# Shaping a minibinder for a Eubacterium ImmA/IrrE metallo-endopeptidase

The target, an ImmA/IrrE family metallo-endopeptidase from Eubacterium: MCREKDVVDRLVEKYKTCDPFELCDYMNIEVRYTDIGEYRGMYRYSKRNQFITINTSVPDDLLKIVCGHEIGHALLHRGMNRIFMDTTFFVPSKYERQADRVSAYLALANWDKRDLYGLSIDEIYGLTDIPVEYLWLVIGK

The starting design, an 82-residue minibinder: MSEEEIFKEESAEAKEQIQYTIIYLKIAQKQYEASSGGEAESLKKEIADIKDDLSELLEEAKSKGYVSDEEVQAIKKEQGIN

Predicted complex (target, then binder):
Amino acid sequence: MCREKDVVDRLVEKYKTCDPFELCDYMNIEVRYTDIGEYRGMYRYSKRNQFITINTSVPDDLLKIVCGHEIGHALLHRGMNRIFMDTTFFVPSKYERQADRVSAYLALANWDKRDLYGLSIDEIYGLTDIPVEYLWLVIGK
Amino acid sequence: MSEEEIFKEESAEAKEQIQYTIIYLKIAQKQYEASSGGEAESLKKEIADIKDDLSELLEEAKSKGYVSDEEVQAIKKEQGIN
């Protein structure tokens, strides 16, 4: 039923990985690391080429989350340029929420849902290191 | 959804695409100013590609009535697009 879960499941089945950086290689998406100021990441589509930029300020433990967010744009918003902003200053659009849900499903794809069944959000966070704000987007849906 | 609501949403999306493309251009230009050699040549090509993308977005938005010709020309002048 959920569009974001469906596209993640198909992507992971097709390429046999949920690692967003490996997925970018399979999808021919160029990944760059650049100081882009206050933005977390960017997705650009130009002349049938796809580019993801991740801010050099993003901590190592969030790199997969940010990359997965931009893959969400590649899956659901192809042809649209997107900028991933810190939500402290902006209310996220529907497009950004969709990309966040894709990233959350990718991060959870490595985990057997039966092993997560019955756990609280905090317990899932403790097990997976997936930030709770991403878990809230997909758990209990 | 009403035709008015659809137009308003499509107009906002088009303007957002224009805004994001301008941001990309500024970032690439800043990187170019700090670059040399092969990196500079690659960024120069990328800047040209982003300018082409911006011009196409502006003309499409104008054709659909989302922006005026005056707005398009002002943006082109500010961004150094011929």

The site spans the target's strand residues from M42 to S46, neighbouring strands and loops that include R32 and the stretch from M80 to I83, and the helical Y95. Binder helices 1 and 2 lie against it. All structures and binding effects here come from computation, not measurement. Each trial makes substitutions in the incumbent, the best design so far.

## Trial 1: Q17L+D49P

Problem: Is Q17L+D49P predicted to make a better or a worse binder?

Solution: A far worse one. Q17, on helix 1, normally rests against the target's M80 and N81 and hydrogen-bonds to the N81 backbone, while D49, on helix 2, only grazes the target's K47. The variant cannot be placed reliably. Leucine cannot make that side-chain hydrogen bond and proline disrupts helices, so either could be responsible.

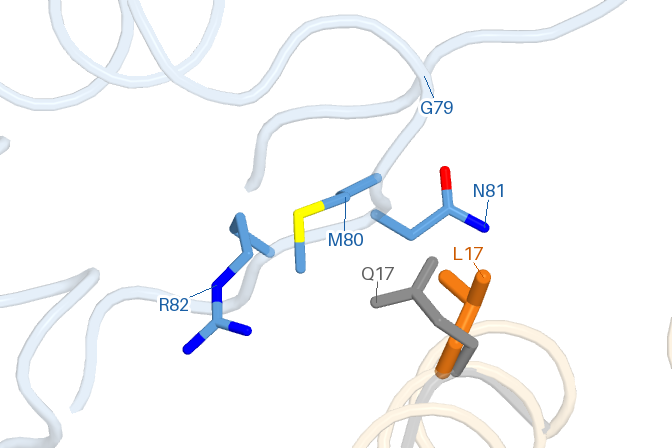
Q17L, laid onto the earlier design's pose near target M80 and N81, with the old side chain gray, the new one orange and target residues blue. These views use one predicted model apiece and draw its polar contacts as dashes; the text counts only contacts that most of the models share.

## Trial 2: E16D+D49N

Problem: Which word fits the predicted binding of E16D+D49N: stronger or weaker?

Solution: Neither; it is about equal, and the incumbent stays. Shortening E16 on helix 1 breaks its salt bridge to the target's R82, but the binder's E13 takes up that pairing, perhaps compensating. N49 remains marginal, brushing the target's R44 and K47.

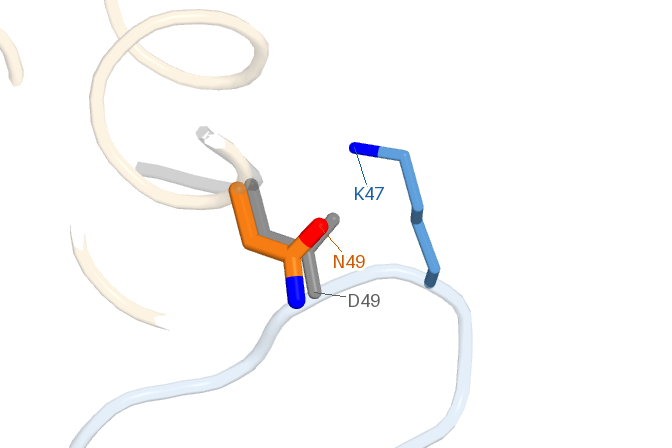
D49N beside the target's K47.

## Trial 3: E13R

Problem: If we swap in E13R, does the modelled hold on the target change?

Solution: Not really, so the substitution is not kept. Arginine preserves the hydrogen bond from this helix 1 position to the target's Y95 and adds packing against M80 and Y95. The position seems to accept either charge.

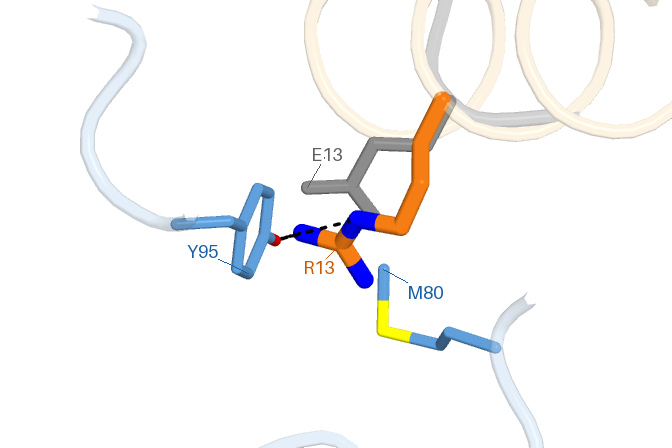
E13R with the target's M80 and Y95.

## Trial 4: E46K

Problem: For someone ordering E46K, is it expected to bind better or worse than the incumbent?

Solution: Worse, and it is set aside. E46 on helix 2 forms a salt bridge with the target's R32, whereas the lysine variant has no dependable pose. A positive charge probably turns attraction into repulsion on this arginine-bearing surface.

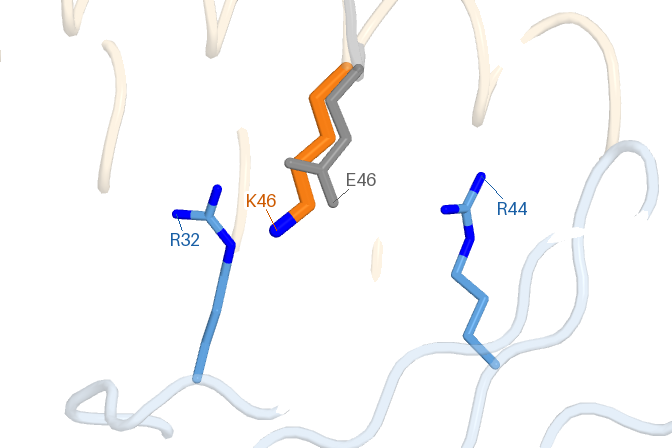
E46K near the target's R32 and R44.

## Trial 5: Q17E+Q31R

Problem: How should Q17E+Q31R rank against the incumbent in predicted binding?

Solution: Below it. E17 keeps the hydrogen bond to the target's N81 backbone and the contact with M80, but stops packing against N81. Further along helix 1, R31 still touches the target's T34, yet loses glutamine's hydrogen bond to it and brings a positive charge close to R32. Either substitution could carry the cost, and neither is kept.

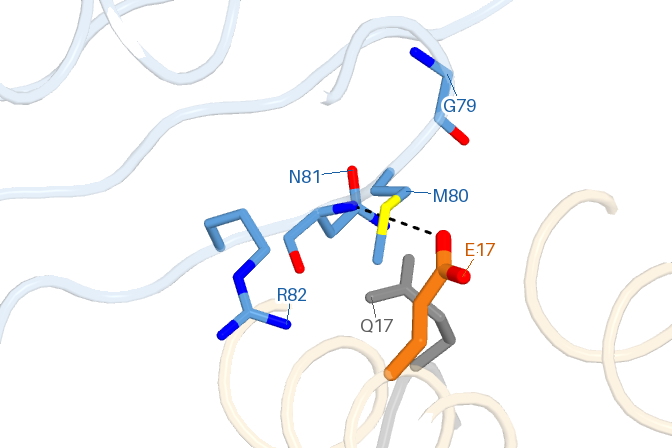
Q17E with the target's G79, M80, N81 and R82.

## Trial 6: D53M

Problem: Should D53M go into an affinity-maturation round?

Solution: No; it is predicted to undermine binding. D53 on helix 2 forms salt bridges with the target's R44 and K47 and a hydrogen bond with S46. With methionine, the binder's placement becomes uncertain. A nonpolar side chain presumably leaves this basic, polar patch short of a partner.

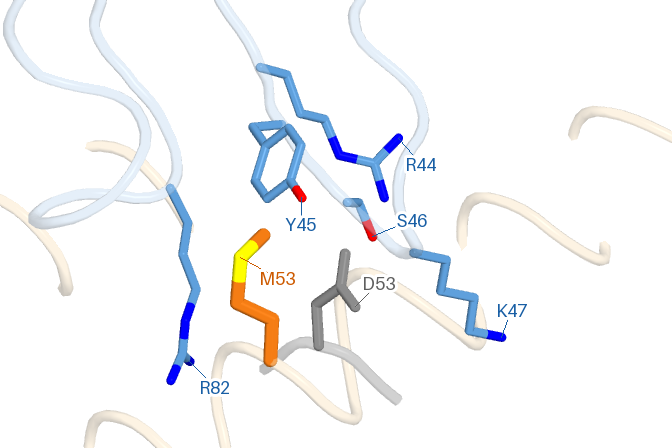
D53M near the target's R44, S46 and K47.

## Trial 7: Q17L+I50Y

Problem: Do the predictions make Q17L+I50Y a better or a worse binder?

Solution: A much worse one, and the incumbent stands. No trustworthy pose emerges. Leucine again removes the group that bonds to the target's N81 backbone, and a bulky tyrosine may crowd the spot where helix 2's I50 leans on the target's R44. Q17L is shared with trial 1, which makes it a suspect, but it has not been tested alone.

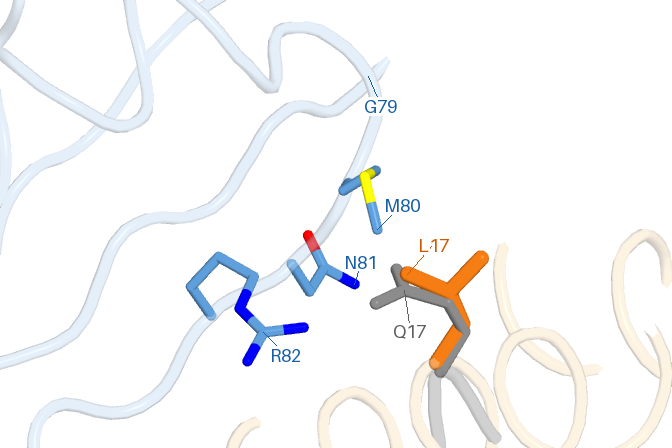
Q17L, laid onto the earlier design's pose beside the target's M80 and N81.

## Trial 8: E13D+D52E

Problem: Is the computed binding of E13D+D52E stronger or weaker?

Solution: Neither; it is about equal. D13 retains the hydrogen bond to the target's Y95 and also packs against it. On helix 2, the longer E52 turns a glancing contact with the target's K47 into a salt bridge. The extra contacts bring no clear benefit, and the pair is not adopted.

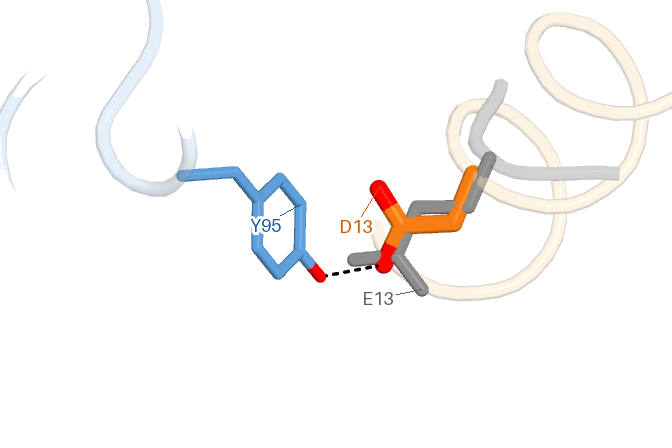
E13D beside the target's Y95.

## Trial 9: Q17D

Problem: With Q17D swapped in, is the binder expected to hold on any differently?

Solution: Yes, its predicted hold weakens, so Q17 stays. Like glutamate, aspartate keeps the target's M80 contact and N81 backbone bond but gives up packing on N81. Elsewhere, the binder's E9 gains a salt bridge to the target's K94, while Q31 loses its hydrogen bond to T34. This single substitution suggests that the backbone bond is not enough, and that glutamine's neutral amide and fit matter too.

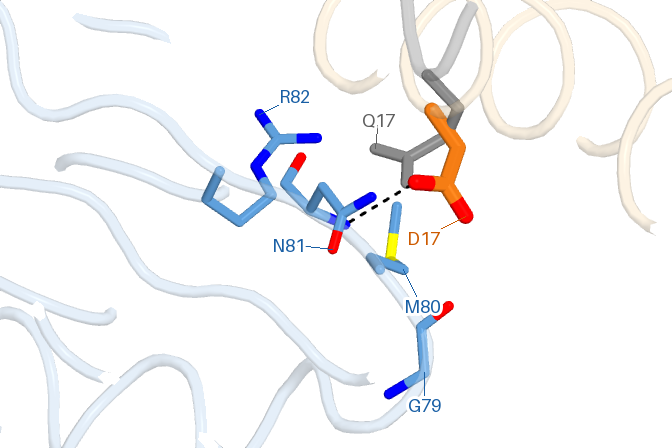
Q17D with the target's G79, M80, N81 and R82.

## Trial 10: D53A

Problem: Would an order for D53A be expected to deliver better or worse binding than the incumbent?

Solution: Worse, so D53 remains. Alanine cannot replace the links to the target's R44, S46 and K47, and the pose is again uncertain. Since small and large nonpolar residues both fare worse, the missing carboxylate is a likelier cause than crowding.

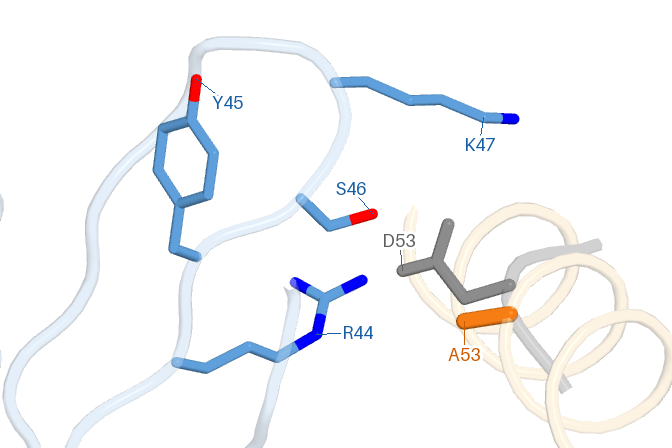
D53A near the target's R44, S46 and K47.

## Trial 11: Y24K

Problem: Where does Y24K rank against the incumbent in modelled binding?

Solution: Far below, and it is discarded. Y24 on helix 1 nestles against the target's M42, R44 and N81 and hydrogen-bonds to the backbone of Y43 and R82. The lysine variant finds no convincing position. A positive charge is probably unwelcome between a methionine and an arginine.

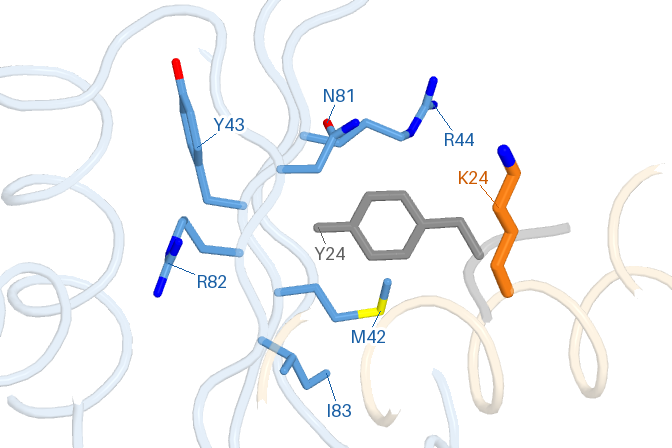
Y24K among the target's M42, Y43, R44, N81 and R82.

## Trial 12: Y20F+S42K

Problem: Does Y20F+S42K belong in an affinity-maturation round?

Solution: Yes; it is predicted to boost binding and becomes the incumbent. F20 on helix 1 keeps tyrosine's packing against the target's N81, R82 and I83 and adds M85, a nonpolar neighbour that may suit a ring without a hydroxyl. On helix 2, S42 has no stable contact, while K42 just reaches the target's oppositely charged E30. The two contributions cannot be separated.

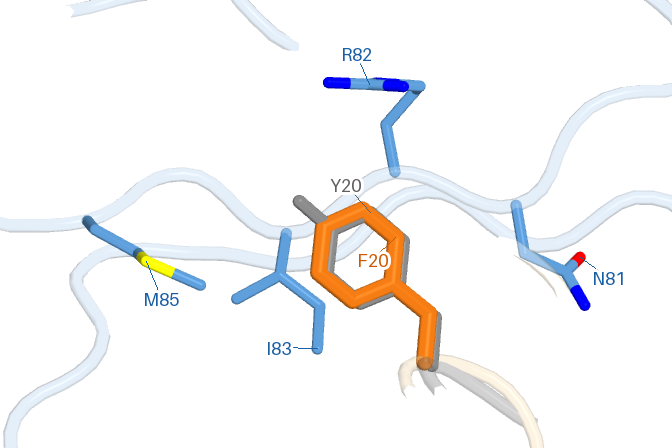
Y20F with the target's N81, R82, I83 and M85.

## Trial 13: T21M+Y24M

Problem: Is T21M+Y24M computed to give a better or a worse binder?

Solution: A better one, and both substitutions carry forward. M24 packs against the target's M42, R44 and N81 as tyrosine does, but without the backbone hydrogen bonds. One helical turn away, M21 trades threonine's hydrogen bond to the target's N81 for faint contact with R44 and N81. The binder's F20 also loses touch with M85. These losses do not explain the gain.

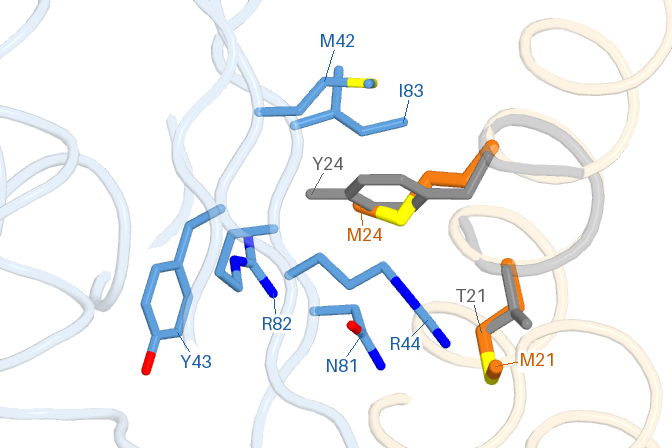
T21M+Y24M with the target's M42, Y43, R44, N81, R82 and I83.

## Trial 14: I50Q

Problem: Stronger or weaker: which describes the predicted binding of I50Q?

Solution: Neither; it is about the same, and I50 stays. Glutamine lies against the target's R44 just as isoleucine does, suggesting that this contact does not require a fully nonpolar residue.

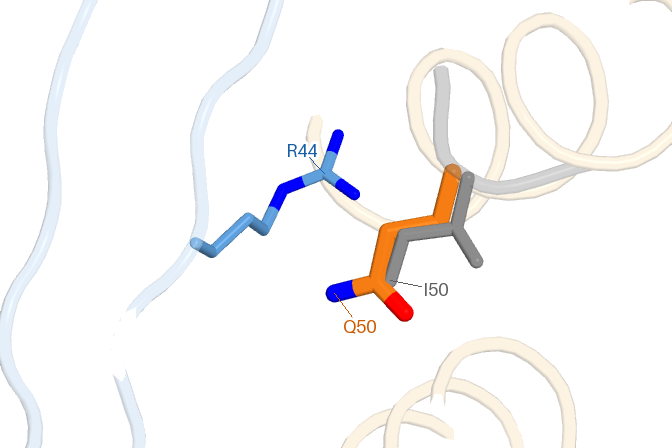
I50Q beside the target's R44.

## Trial 15: E16D+Q17E

Problem: If we introduce E16D+Q17E, does the predicted grip change?

Solution: Yes, it loosens greatly, and the incumbent is retained. E16 pairs with the target's R82 and Q17 engages M80 and N81; with both altered, no pose can be trusted. E16D is tolerated alongside D49N in trial 2, whereas every replacement of Q17 appears in a poorer design. That points toward Q17E, though disturbing adjacent contacts together may compound the harm.

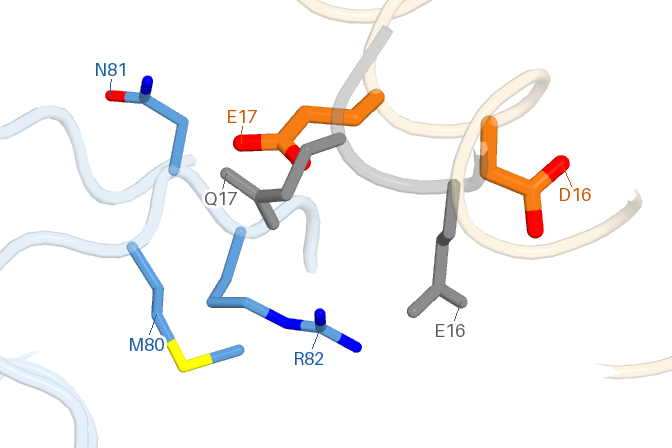
E16D+Q17E near the target's M80, N81 and R82.

## Trial 16: M21T

Problem: If M21T is ordered, should we expect better or worse binding than from the incumbent?

Solution: Far better predicted binding, and it becomes the incumbent. Threonine restores the hydrogen bond to the target's N81, which methionine merely skims, and the binder's E46 gains a salt bridge to the target's R44. A short polar side chain appears to fit best here. The design now differs from trial 12's only by Y24M, so the gain in trial 13 seems to come from M24, despite M21.

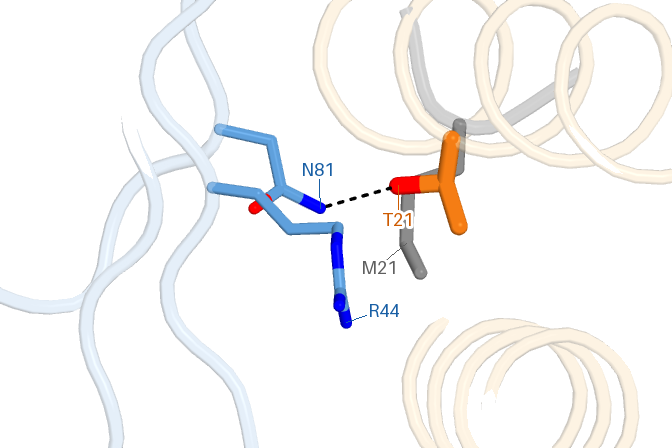
M21T with the target's R44 and N81.

## The resulting design

The best design overall carries Y20F+Y24M+S42K: MSEEEIFKEESAEAKEQIQFTIIMLKIAQKQYEASSGGEAEKLKKEIADIKDDLSELLEEAKSKGYVSDEEVQAIKKEQGIN

It is predicted to bind far better than the starting design, with a confidently modelled interface.

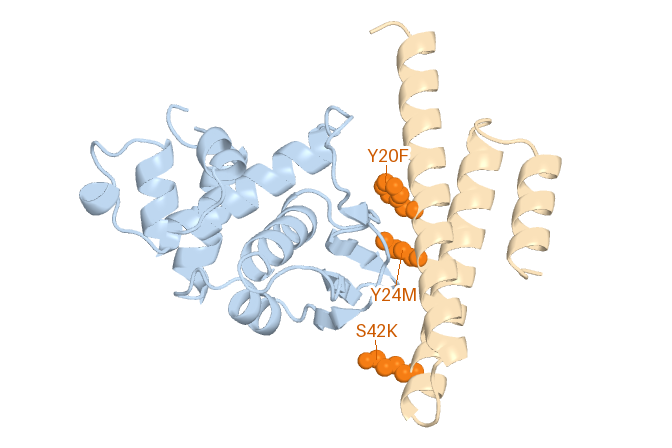
The whole final complex, with the target pale blue, the binder pale orange and side chains that differ from the start as orange spheres.

## What this target wants from a binder

On helix 1, the predictions favor neutral polar residues facing the target's N81: glutamine at 17 and threonine at 21. Methionine at 24 is preferred to tyrosine against the target's M42 and R44, so packing seems to count for more there than backbone hydrogen bonds. F20 covers the target's I83 and M85, E16 pairs with R82, and Q31 bonds to T34. The binder's I23 and I27, both untested, add nonpolar contact around the target's I36, Y39, M42 and I83.

On helix 2, the predictions favor acids at 46 and 53, facing the target's basic strand surface. In the final model, E46 bridges to the target's R32 and R44, and D53 bonds to S46 while D52 takes over the K47 salt bridge. The binder's K42 pairs with the target's E30, though it also lies near R32 and its benefit is seen only together with F20.

The predictions argue against lysine at 24 or 46, alanine or methionine at 53, methionine at 21, and replacing Q17. Position 13 accepts either charge and position 50 accepts glutamine, with no predicted gain.